Side-chain swaps in a minibinder for a bacterial DUF3782 protein

The target is a DUF3782 domain-containing protein from bacteria, and the sequence shown may be just one domain of it.

Target sequence: MTLGVREYHDLVNLLSLHPEWQEELRRLLLRDDFLALPRIVSALAEAQQRTEQSVKELAEAQQRTDQSVKELAEAQQRTDQSVKELAEAQRRTEQKVDRLGVAVGQLNTAFGSTVEEEAASVGGVIFRQKGYRILGESFSLPLNGEGEVDVVMALQDADGKPLWALMEAKARLSQRDVRRWAQRLRSAGWQKRLAKQGIVGPYLPYHYAIRLDLGARQALEEEGIGLLKSDGEAMPPREFIIPSN

Starting binder sequence: KKKKKDKDRDRDRRDRDRRDREREDRDLDRFVRTIIKLMKAGAKLRVTILELKLVPDPNSPKGQKLKAKIADQIKEVADIIKELVDAFLKLQAN

Predicted starting complex, target first:
Amino acid sequence: MTLGVREYHDLVNLLSLHPEWQEELRRLLLRDDFLALPRIVSALAEAQQRTEQSVKELAEAQQRTDQSVKELAEAQQRTDQSVKELAEAQRRTEQKVDRLGVAVGQLNTAFGSTVEEEAASVGGVIFRQKGYRILGESFSLPLNGEGEVDVVMALQDADGKPLWALMEAKARLSQRDVRRWAQRLRSAGWQKRLAKQGIVGPYLPYHYAIRLDLGARQALEEEGIGLLKSDGEAMPPREFIIPSN
Amino acid sequence: KKKKKDKDRDRDRRDRDRRDREREDRDLDRFVRTIIKLMKAGAKLRVTILELKLVPDPNSPKGQKLKAKIADQIKEVADIIKELVDAFLKLQAN
């Protein structure tokens, strides 16, 4: 027997009775903390930059202080050592900034991958709720320099007829992103490339997005593209896209 | 003699700096991995909350199962937050 059921039941009850605790946990974990990762990484970069500035200021102050230089012969050794130590400290700071830059890149890549996985998971929940059967695992599909479909899901409707959910996942969704996605989905050349991969339609078109830029909602409505967010379906697609062949 | 003593002091400093860099790299890697772990655990929790939101009766057996799963996932996330705080403090000490 684990610590599981009673302690977990008590936690759920406590969270149910304390909306402020739920909100604090959500802020730390689900949206604010996850979307705050670039800000946290930026704060670390700023702290390293402030460290570098402090080292530079010390070096400059030390140079100005050298003017009181009555013991130049003896101070020469100490000045050389101090300059060497400052140069080494500056190199260490620059190396830390470079490593932080690599770490930021790794986090951005992982964040993009996590957004795509969340899109597939939310899509799975929503499409099952709508009565679709999901056939197999979702996948990402590169199209040989013609872009990528972030999430492809094979679906079956209640009549057993196959269809394909196609999603692009963005942390921030712009109007331009929507227009470009819609244009690709309706492009005969692009549809032909999908069909060569076995994705023959009909297409159920979606974006998954964490945040919408100005104009993106209107573009989704006008293009008839559905929108999934972390809390469910914000907009259904207007209709399937039926490829021309 | 003096030159030899300075050379030994320089070597000791470079060895210490190398060990410091290696420790900082490990601490940064652990911090990054823990952030990624937190992002994944939080996404799972959000999906389970969505599943519960869509259950017609949250007091049904299915709803109760999802509530228990959420409690487990909250505990997992809390453990990861403890790991993240530890990793951050260790990285900050550098």
């Amino acid at each position: 027997m684990t610590l599981g059921v009673r302690e977990y039941h008590d936690l759920v009850n406590l969270l149910s009775l304390h909306p402020e605790w739920q909100e604090e946990l959500r802020r730390l974990l689900l949206r604010d903390d996850f979307l705050a990762l670039p800000r946290i990484v930026s704060a670390l970069a700023e702290a390293q930059q402030r460290t570098e500035q402090s080292v530079k200021e010390l070096a400059e102050a030390q140079q100005r202080t050298d003017q009181s230089v009555k013991e130049l012969a003896e101070a020469q050794q100490r000045t050389d050592q101090s300059v060497k130590e400052l140069a080494e400290a500056q190199r260490r700071t620059e190396q830390k900034v470079d490593r932080l830059g690599v770490a930021v890149g790794q986090l951005n890549t992982a964040f993009g991958s996590t957004v795509e996985e969340e899109a597939a998971s939310v899509g799975g929940v929503i499409f099952r709720q709508k009565g679709y059967r999901i056939l197999g695992e979702s996948f990402s599909l590169p199209l040989n320099g013609e872009g990528e479909v972030d999430v492809v899901m094979a679906l079956q409707d209640a009549d057993g007829k196959p269809l394909w959910a196609l999603m692009e996942a963005k942390a921030r969704l712009s109007q331009r992103d929507v227009r470009r996605w819609a244009q690709r989905l309706r492009s005969a050349g692009w549809q032909k490339r999908l069909a060569k991969q076995g994705i023959v339609g009909p297409y159920l078109p979606y974006h998954y997005a964490i945040r919408l830029d100005l104009g993106a909602r209107q573009a989704l409505e006008e293009e008839g593209i559905g929108l999934l967010k972390s809390d469910g379906e914000a907009m259904p697609p207007r209709e399937f896209i039926i490829p021309s062949n | 003699k003096k030159k030899k003593k300075d050379k030994d002091r320089d070597r000791d400093r470079r060895d210490r700096d190398r060990r410091d860099r290696e420790r900082e790299d490990r601490d940064l890697d652990r911090f990054v991995r823990t952030i990624i772990k937190l992002m994944k655990a939080g996404a799972k929790l959000r999906v389970t909350i969505l599943e519960l939101k869509l259950v017609p009766d949250p007091n049904s057996p299915k709803g109760q199962k999802l509530k228990a799963k959420i409690a487990d996932q909250i505990k997992e996330v809390a453990d990861i937050i403890k790991e993240l705080v530890d990793a951050f403090l260790k990285l900050q000490a550098n």

All structures and binding effects described here are computed predictions, which may be plausible but have not been measured.

Round 1. What happens when the binder's first helix takes the swaps Leu28→Met and Leu38→Tyr?

Result: Predicted binding is essentially unchanged, and the starting design stays in place. Leu28 lies against the target's Arg99, Leu100 and Ala103, whereas Met28 keeps only Ala103. Tyr38 reaches the target's Phe34 from a position that had no lasting contact, and the binder settles a little differently. A loss at one site may offset a gain at the other, but the paired swaps cannot be judged separately.

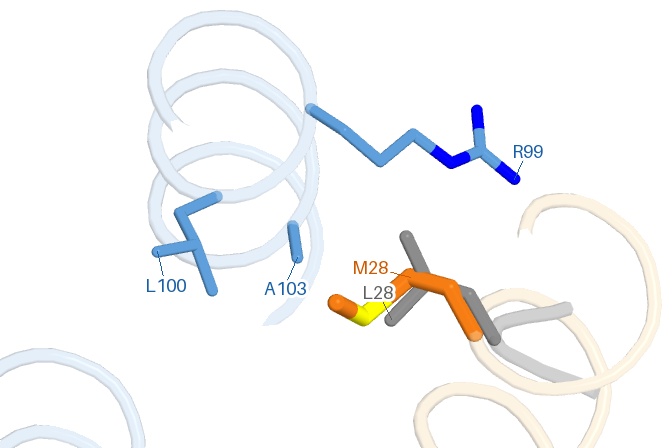
Leu28→Met is shown beside the target's Arg99, Leu100 and Ala103, with the old side chain in gray, the new one in orange and target residues in blue. Throughout, dashed lines are the polar contacts of just the one model drawn; some don't hold up in repeat predictions, and the text doesn't count them.

Round 2. How does the binder fare with Val32→Glu, a turn further along the same helix?

Result: The swap is predicted to impair binding severely, and it is dropped. Val32 rests against the target's Leu107, a small hydrophobic side chain meeting a larger one. With glutamate there, the model can no longer place the binder reliably. A likely reason is that a carboxylate pressed against leucine must shed water without gaining a charged partner.

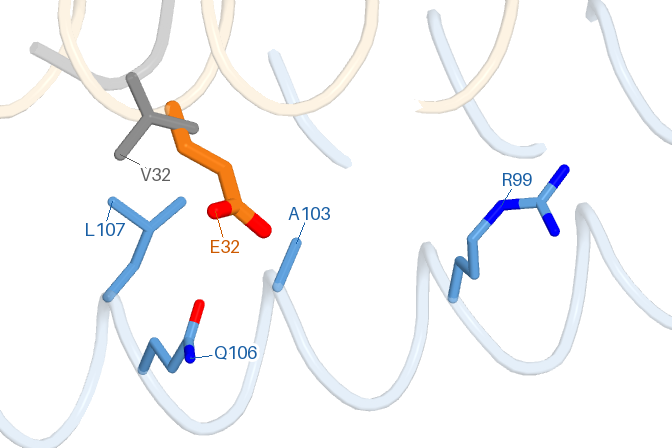
Val32→Glu is shown with the target's Arg99, Ala103, Gln106 and Leu107.

Round 3. What do Asp17→Val and Ile36→Lys, both in the first helix, do together?

Result: The design underperforms in silico and is set aside. In the starting binder, Asp17 sits near the target's Glu88, a charge of the same sign, and Ile36 contacts the target's Ala110. The variant has no dependable bound arrangement from which to read new contacts. Putting lysine on a hydrophobic patch plausibly costs more than removing the repulsion saves, though neither swap is tried alone.

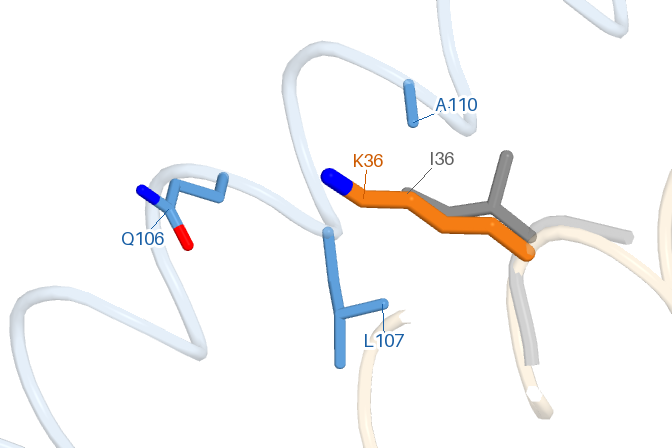
Ile36→Lys is shown with the target's Gln106, Leu107 and Ala110.

Round 4. What is the effect of Arg21→Gln with Leu45→Tyr, again in the binder's first helix?

Result: The modelled interaction gets stronger, and this becomes the best design so far, carrying both swaps forward. Arg21 held a positive charge close to the target's Arg99. Neutral Gln21 lies against that arginine instead, and the binder's position adjusts. Neither leucine nor tyrosine at position 45 makes a consistent target contact in this comparison. Relief of charge repulsion is the more obvious explanation, but a contribution from Tyr45 cannot be excluded.

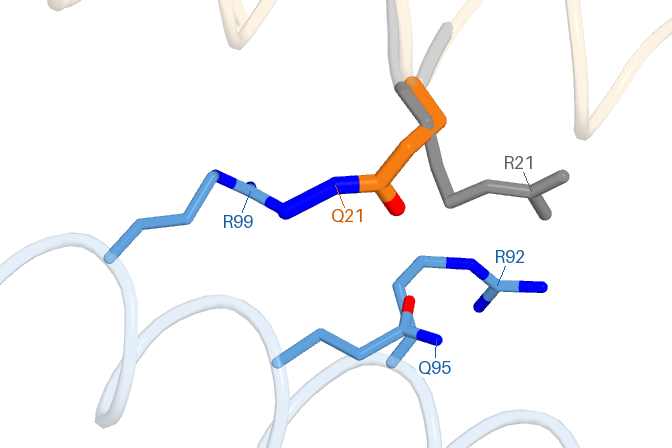
Arg21→Gln is shown with the target's Arg92, Gln95 and Arg99.

Round 5. What follows from Gly42→Gln, which adds a side chain to the first helix?

Result: By the model, this binder is less likely to bind than the best design so far, and the swap is discarded. Gly42 has no regular partner on the target. Gln42 only grazes the target's Phe34, and the binder moves. Glutamine normally suits a helix better than glycine does, so the trouble may be a lack of room, although so faint a contact does not settle the matter.

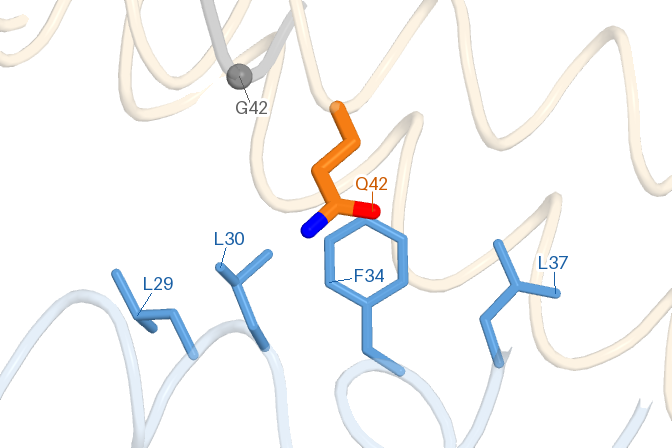
Gly42→Gln is shown with the target's Leu29, Leu30, Phe34 and Leu37.

Round 6. How does the complex respond to Asp25→Ile and Glu51→Lys in the binder's first helix?

Result: The pair is predicted to destabilize the complex and is not kept. Asp25 forms a salt bridge with the target's Arg99, while Ile25 can touch that arginine but cannot pair with its charge. Lys51 lies against the target's Val125, as Glu51 did. The binder repositions, its Gln21 gaining a hydrogen bond to the target's Gln95 and its Ala78 a contact with the target's Tyr8. These gains apparently fall short. The lost salt bridge is a reasonable suspect, though the charge reversal at position 51 may also matter.

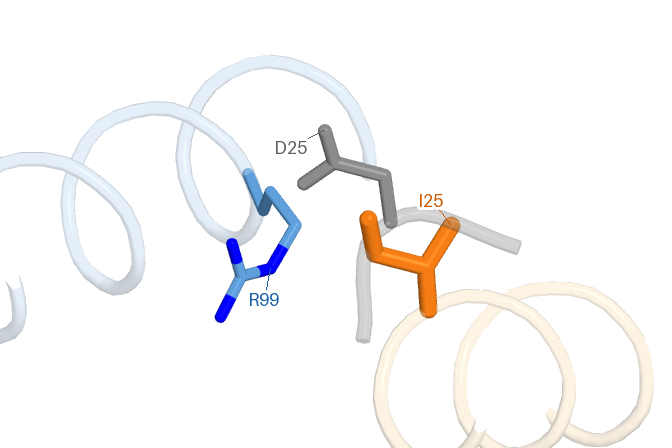
Asp25→Ile is shown with the target's Arg99.

Round 7. What does Glu24→Tyr do in the same stretch of the first helix?

Result: It is predicted to improve binding, so Tyr24 joins the best design so far. Glu24 forms a salt bridge with the target's Lys96 in the starting design, but by this stage only brushes it. Tyr24 makes a fuller contact with that lysine, probably because an aromatic ring offers a broad surface to the long carbon chain below the charge. Elsewhere, the binder's Ile35 gains a contact with the target's Leu37, and its Arg46 with the target's Leu30.

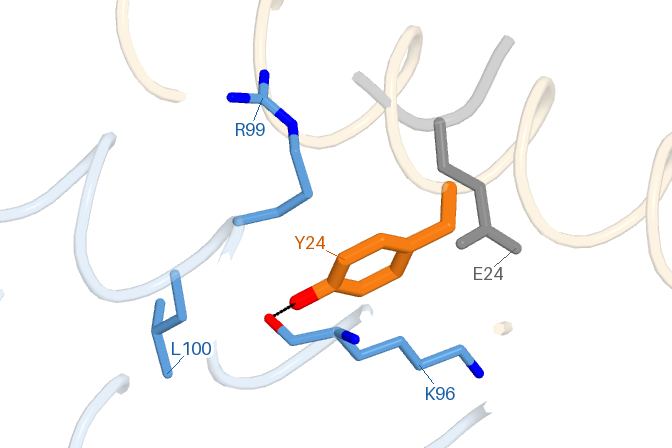
Glu24→Tyr is shown with the target's Lys96, Arg99 and Leu100.

Round 8. What comes of Lys40→Arg, exchanging one positive residue for another in the first helix?

Result: The design performs about equally in silico, and Lys40 stays. Both side chains only skim the target's Thr114, which suggests that this position is peripheral. The variant loses a salt bridge between the binder's Asp10 and the target's Lys84, along with a contact that the binder's Tyr45 has by now made with the target's Leu25. Neither loss has a clear overall cost.

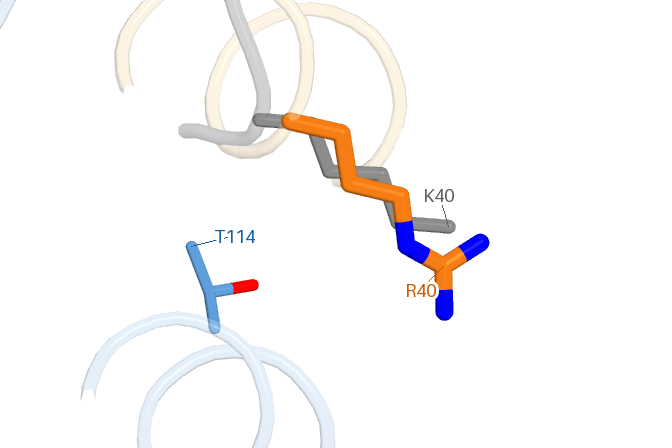
Lys40→Arg is shown with the target's Thr114.

Round 9. What happens with Val32→Thr in the binder's first helix and Ile74→Lys in its second?

Result: Together they are predicted to stabilize the complex, and both enter the best design so far. Val32 touches the target's Ala103 and Leu107, and Thr32 retains Leu107. Ile74 touches the target's Leu15 and Leu25, whereas Lys74 has no persistent partner. As the binder resettles, its Ile36 gains Leu107, while its Ile35, Tyr45 and Arg46 let go of the target's Leu37, Leu25 and Leu30, respectively.

These mostly lost contacts do not readily explain the gain, and neither swap can claim it alone. Threonine is uncharged and shaped like valine, which may be why position 32 accepts it but not glutamate.

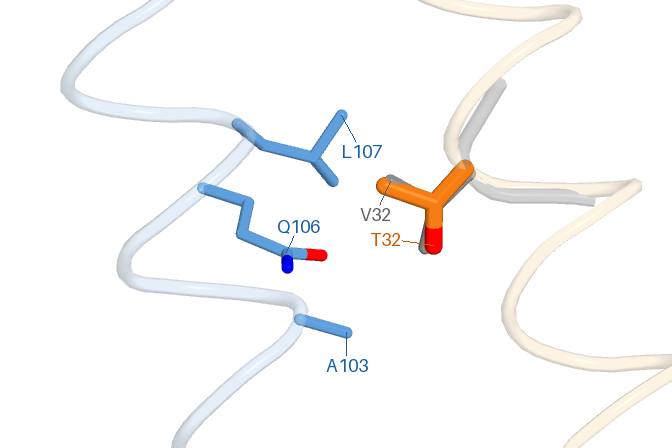
Val32→Thr is shown with the target's Ala103, Gln106 and Leu107.

Round 10. How does Ala43→Ser, in the first helix, change the prediction?

Result: The new design outperforms the best design so far in silico and takes its place. Ala43 simply rests against the target's Glu118. Ser43 keeps that contact and adds a hydrogen bond, a likely source of the gain, since a hydroxyl can donate to a carboxylate while adding little bulk. The binder also shifts, bringing its Tyr24 against the target's Arg99 and ending a close approach of like charges between its Arg13 and the target's Lys84.

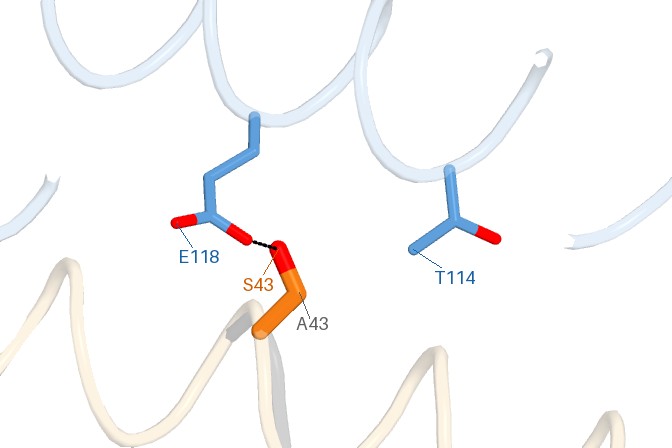
Ala43→Ser is shown with the target's Thr114 and Glu118, with the old binder laid onto the new pose.

Round 11. What is the consequence of Met39→Ala in the binder's first helix?

Result: The modelled interaction gets weaker, so Met39 is retained. Methionine lies against the target's Phe111. Alanine still touches that ring, and the binder's Ile35 now reaches it too, so no partner is actually lost. Presumably a methyl group fills this hydrophobic space less completely than the longer side chain does.

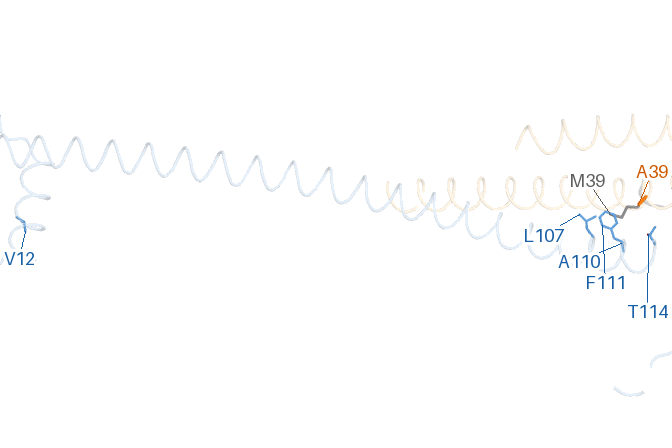
Met39→Ala is shown with the target's Val12, Leu107, Ala110, Phe111 and Thr114.

Round 12. What about Leu54→Ile, toward the far end of the first helix?

Result: The swap leaves the predicted stability of the complex much as it was, and Leu54 remains. Leucine contacts the target's Gln129, and isoleucine contacts both Gln129 and Val125. Meanwhile the binder's Tyr24 loses touch with the target's Arg99. The site seems to accept either branched hydrophobic shape.

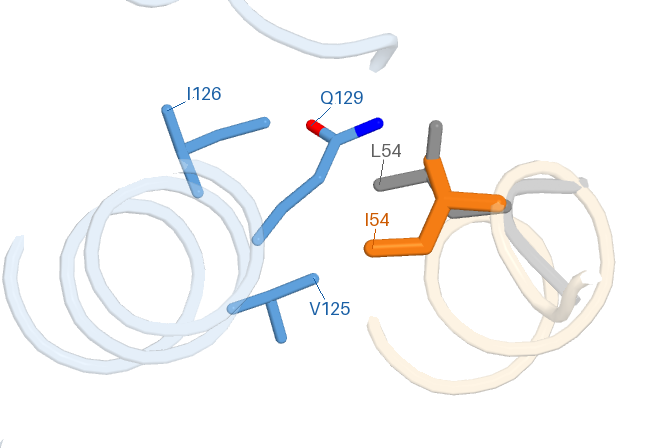
Leu54→Ile is shown with the target's Val125, Ile126 and Gln129.

Round 13. How do Arg46→Phe and Ile49→Ser, about a turn apart in the first helix, affect the design?

Result: They are predicted to impair binding, and neither is carried forward. Arg46 forms a salt bridge with the target's Glu118, while Phe46 lies against the target's Arg26 instead. Position 49 has no stable target contact with either side chain. The binder moves, and its Leu50 picks up the target's Ile126. Losing the charge pair is the likeliest cause, but serine at position 49 could also make the helix less stable.

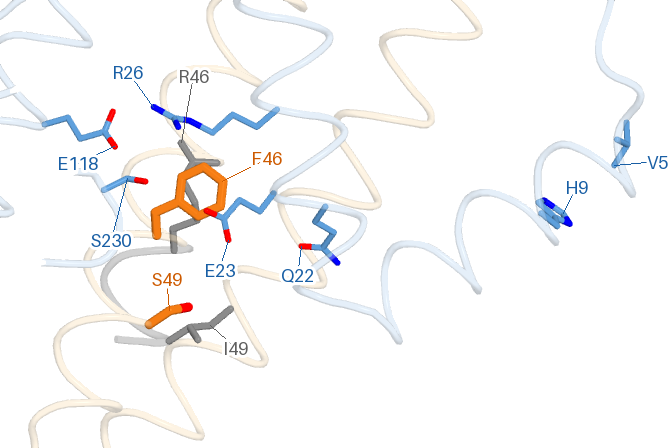
Arg46→Phe and Ile49→Ser are shown with the target's Val5, His9, Gln22, Glu23, Arg26, Glu118 and Ser230.

Round 14. What do Gln21→Asn and Val47→Arg, widely separated along the first helix, do in combination?

Result: The model makes this design far less likely to bind, and both swaps are rejected. Gln21 lightly touches the target's Gln95, Lys96 and Arg99, while Asn21 sits more firmly against Arg99. Arg47 contacts the target's Ser121, just as Val47 did. The binder is displaced, and its Met39 gains the target's Ala110. The contacts alone do not account for so large a drop. A long, charged arginine may fit poorly in the space valine occupied, though asparagine, a poorer helix former than glutamine, may share the blame.

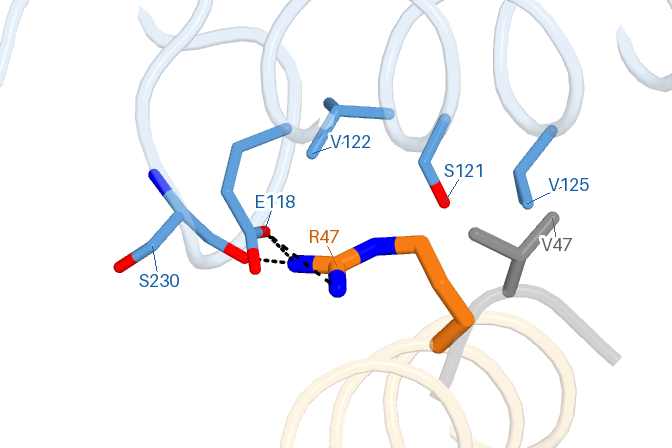
Val47→Arg is shown with the target's Glu118, Ser121, Val122, Val125 and Ser230.

Round 15. What happens with Met39→Phe in the binder's first helix?

Result: The modelled interaction is about as strong as before, so Met39 stays. Methionine contacts the target's Phe111, whereas phenylalanine also reaches Phe34, Leu37, Ala110 and Thr114. The binder's Tyr45 gains a contact with the target's Arg26 as well. Taken with the alanine variant, this suggests that position 39 needs enough hydrophobic bulk, beyond which touching more residues brings no clear benefit.

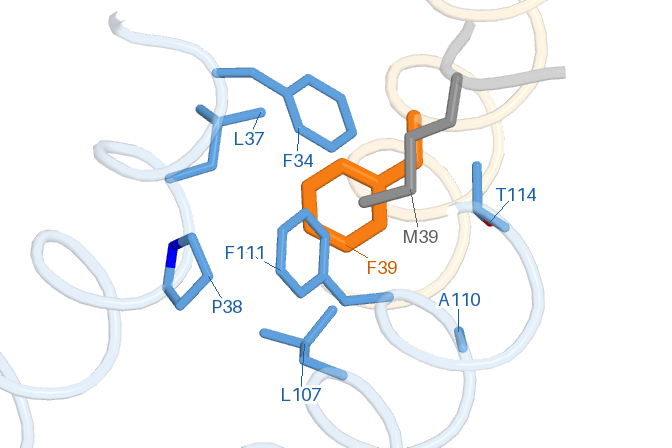
Met39→Phe is shown with the target's Phe34, Leu37, Pro38, Leu107, Ala110, Phe111 and Thr114.

The best design overall is the one from round 10, carrying Arg21→Gln, Glu24→Tyr, Val32→Thr, Ala43→Ser, Leu45→Tyr and Ile74→Lys. It far outperforms the starting binder in silico, and its interface is modelled with confidence.

Final binder sequence: KKKKKDKDRDRDRRDRDRRDQERYDRDLDRFTRTIIKLMKAGSKYRVTILELKLVPDPNSPKGQKLKAKIADQKKEVADIIKELVDAFLKLQAN

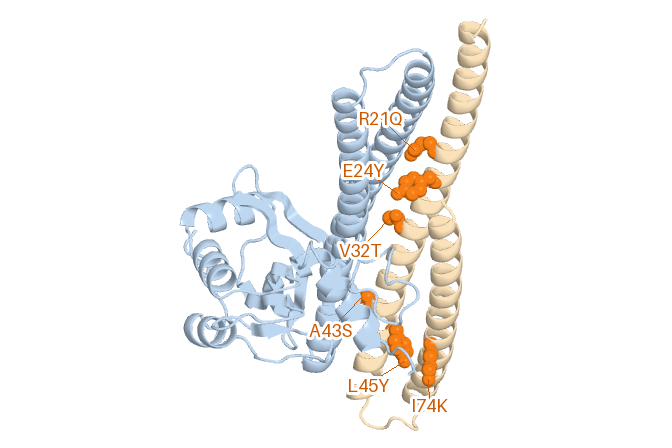
The whole final complex is shown with the target in pale blue, the binder in pale orange and the side chains that differ from the start as orange spheres.

For this target, the predictions favor a long binder helix with a largely hydrophobic middle. The binder's Leu28, Thr32, Ile35, Ile36 and Met39 cover the target's Leu100, Ala103, Leu107, Ala110 and Phe111. Position 32 does well with a compact, uncharged side chain, and position 39 with a sizeable hydrophobic one. Further along, the binder's Val47 meets the target's Ser121, while its Leu50 and Leu54 lie against the target's Val122, Val125 and Gln129.

On either side of the hydrophobic middle, the predictions favor matching the target's charged residues. The target's Lys96 and Arg99 suit an aromatic ring at binder position 24, an acid at 25 and neutral glutamine at 21. Its Glu118 suits a small hydrogen-bond donor at binder position 43 and arginine at 46. In the final model, the binder's Arg13 also forms a salt bridge with the target's Glu88.

The model disfavors glutamate at binder position 32, glutamine in place of Gly42 and alanine at 39. On the less certain evidence of paired swaps, it also argues against a positive charge at 36 or 47, and against giving up the salt bridges made by Asp25 and Arg46.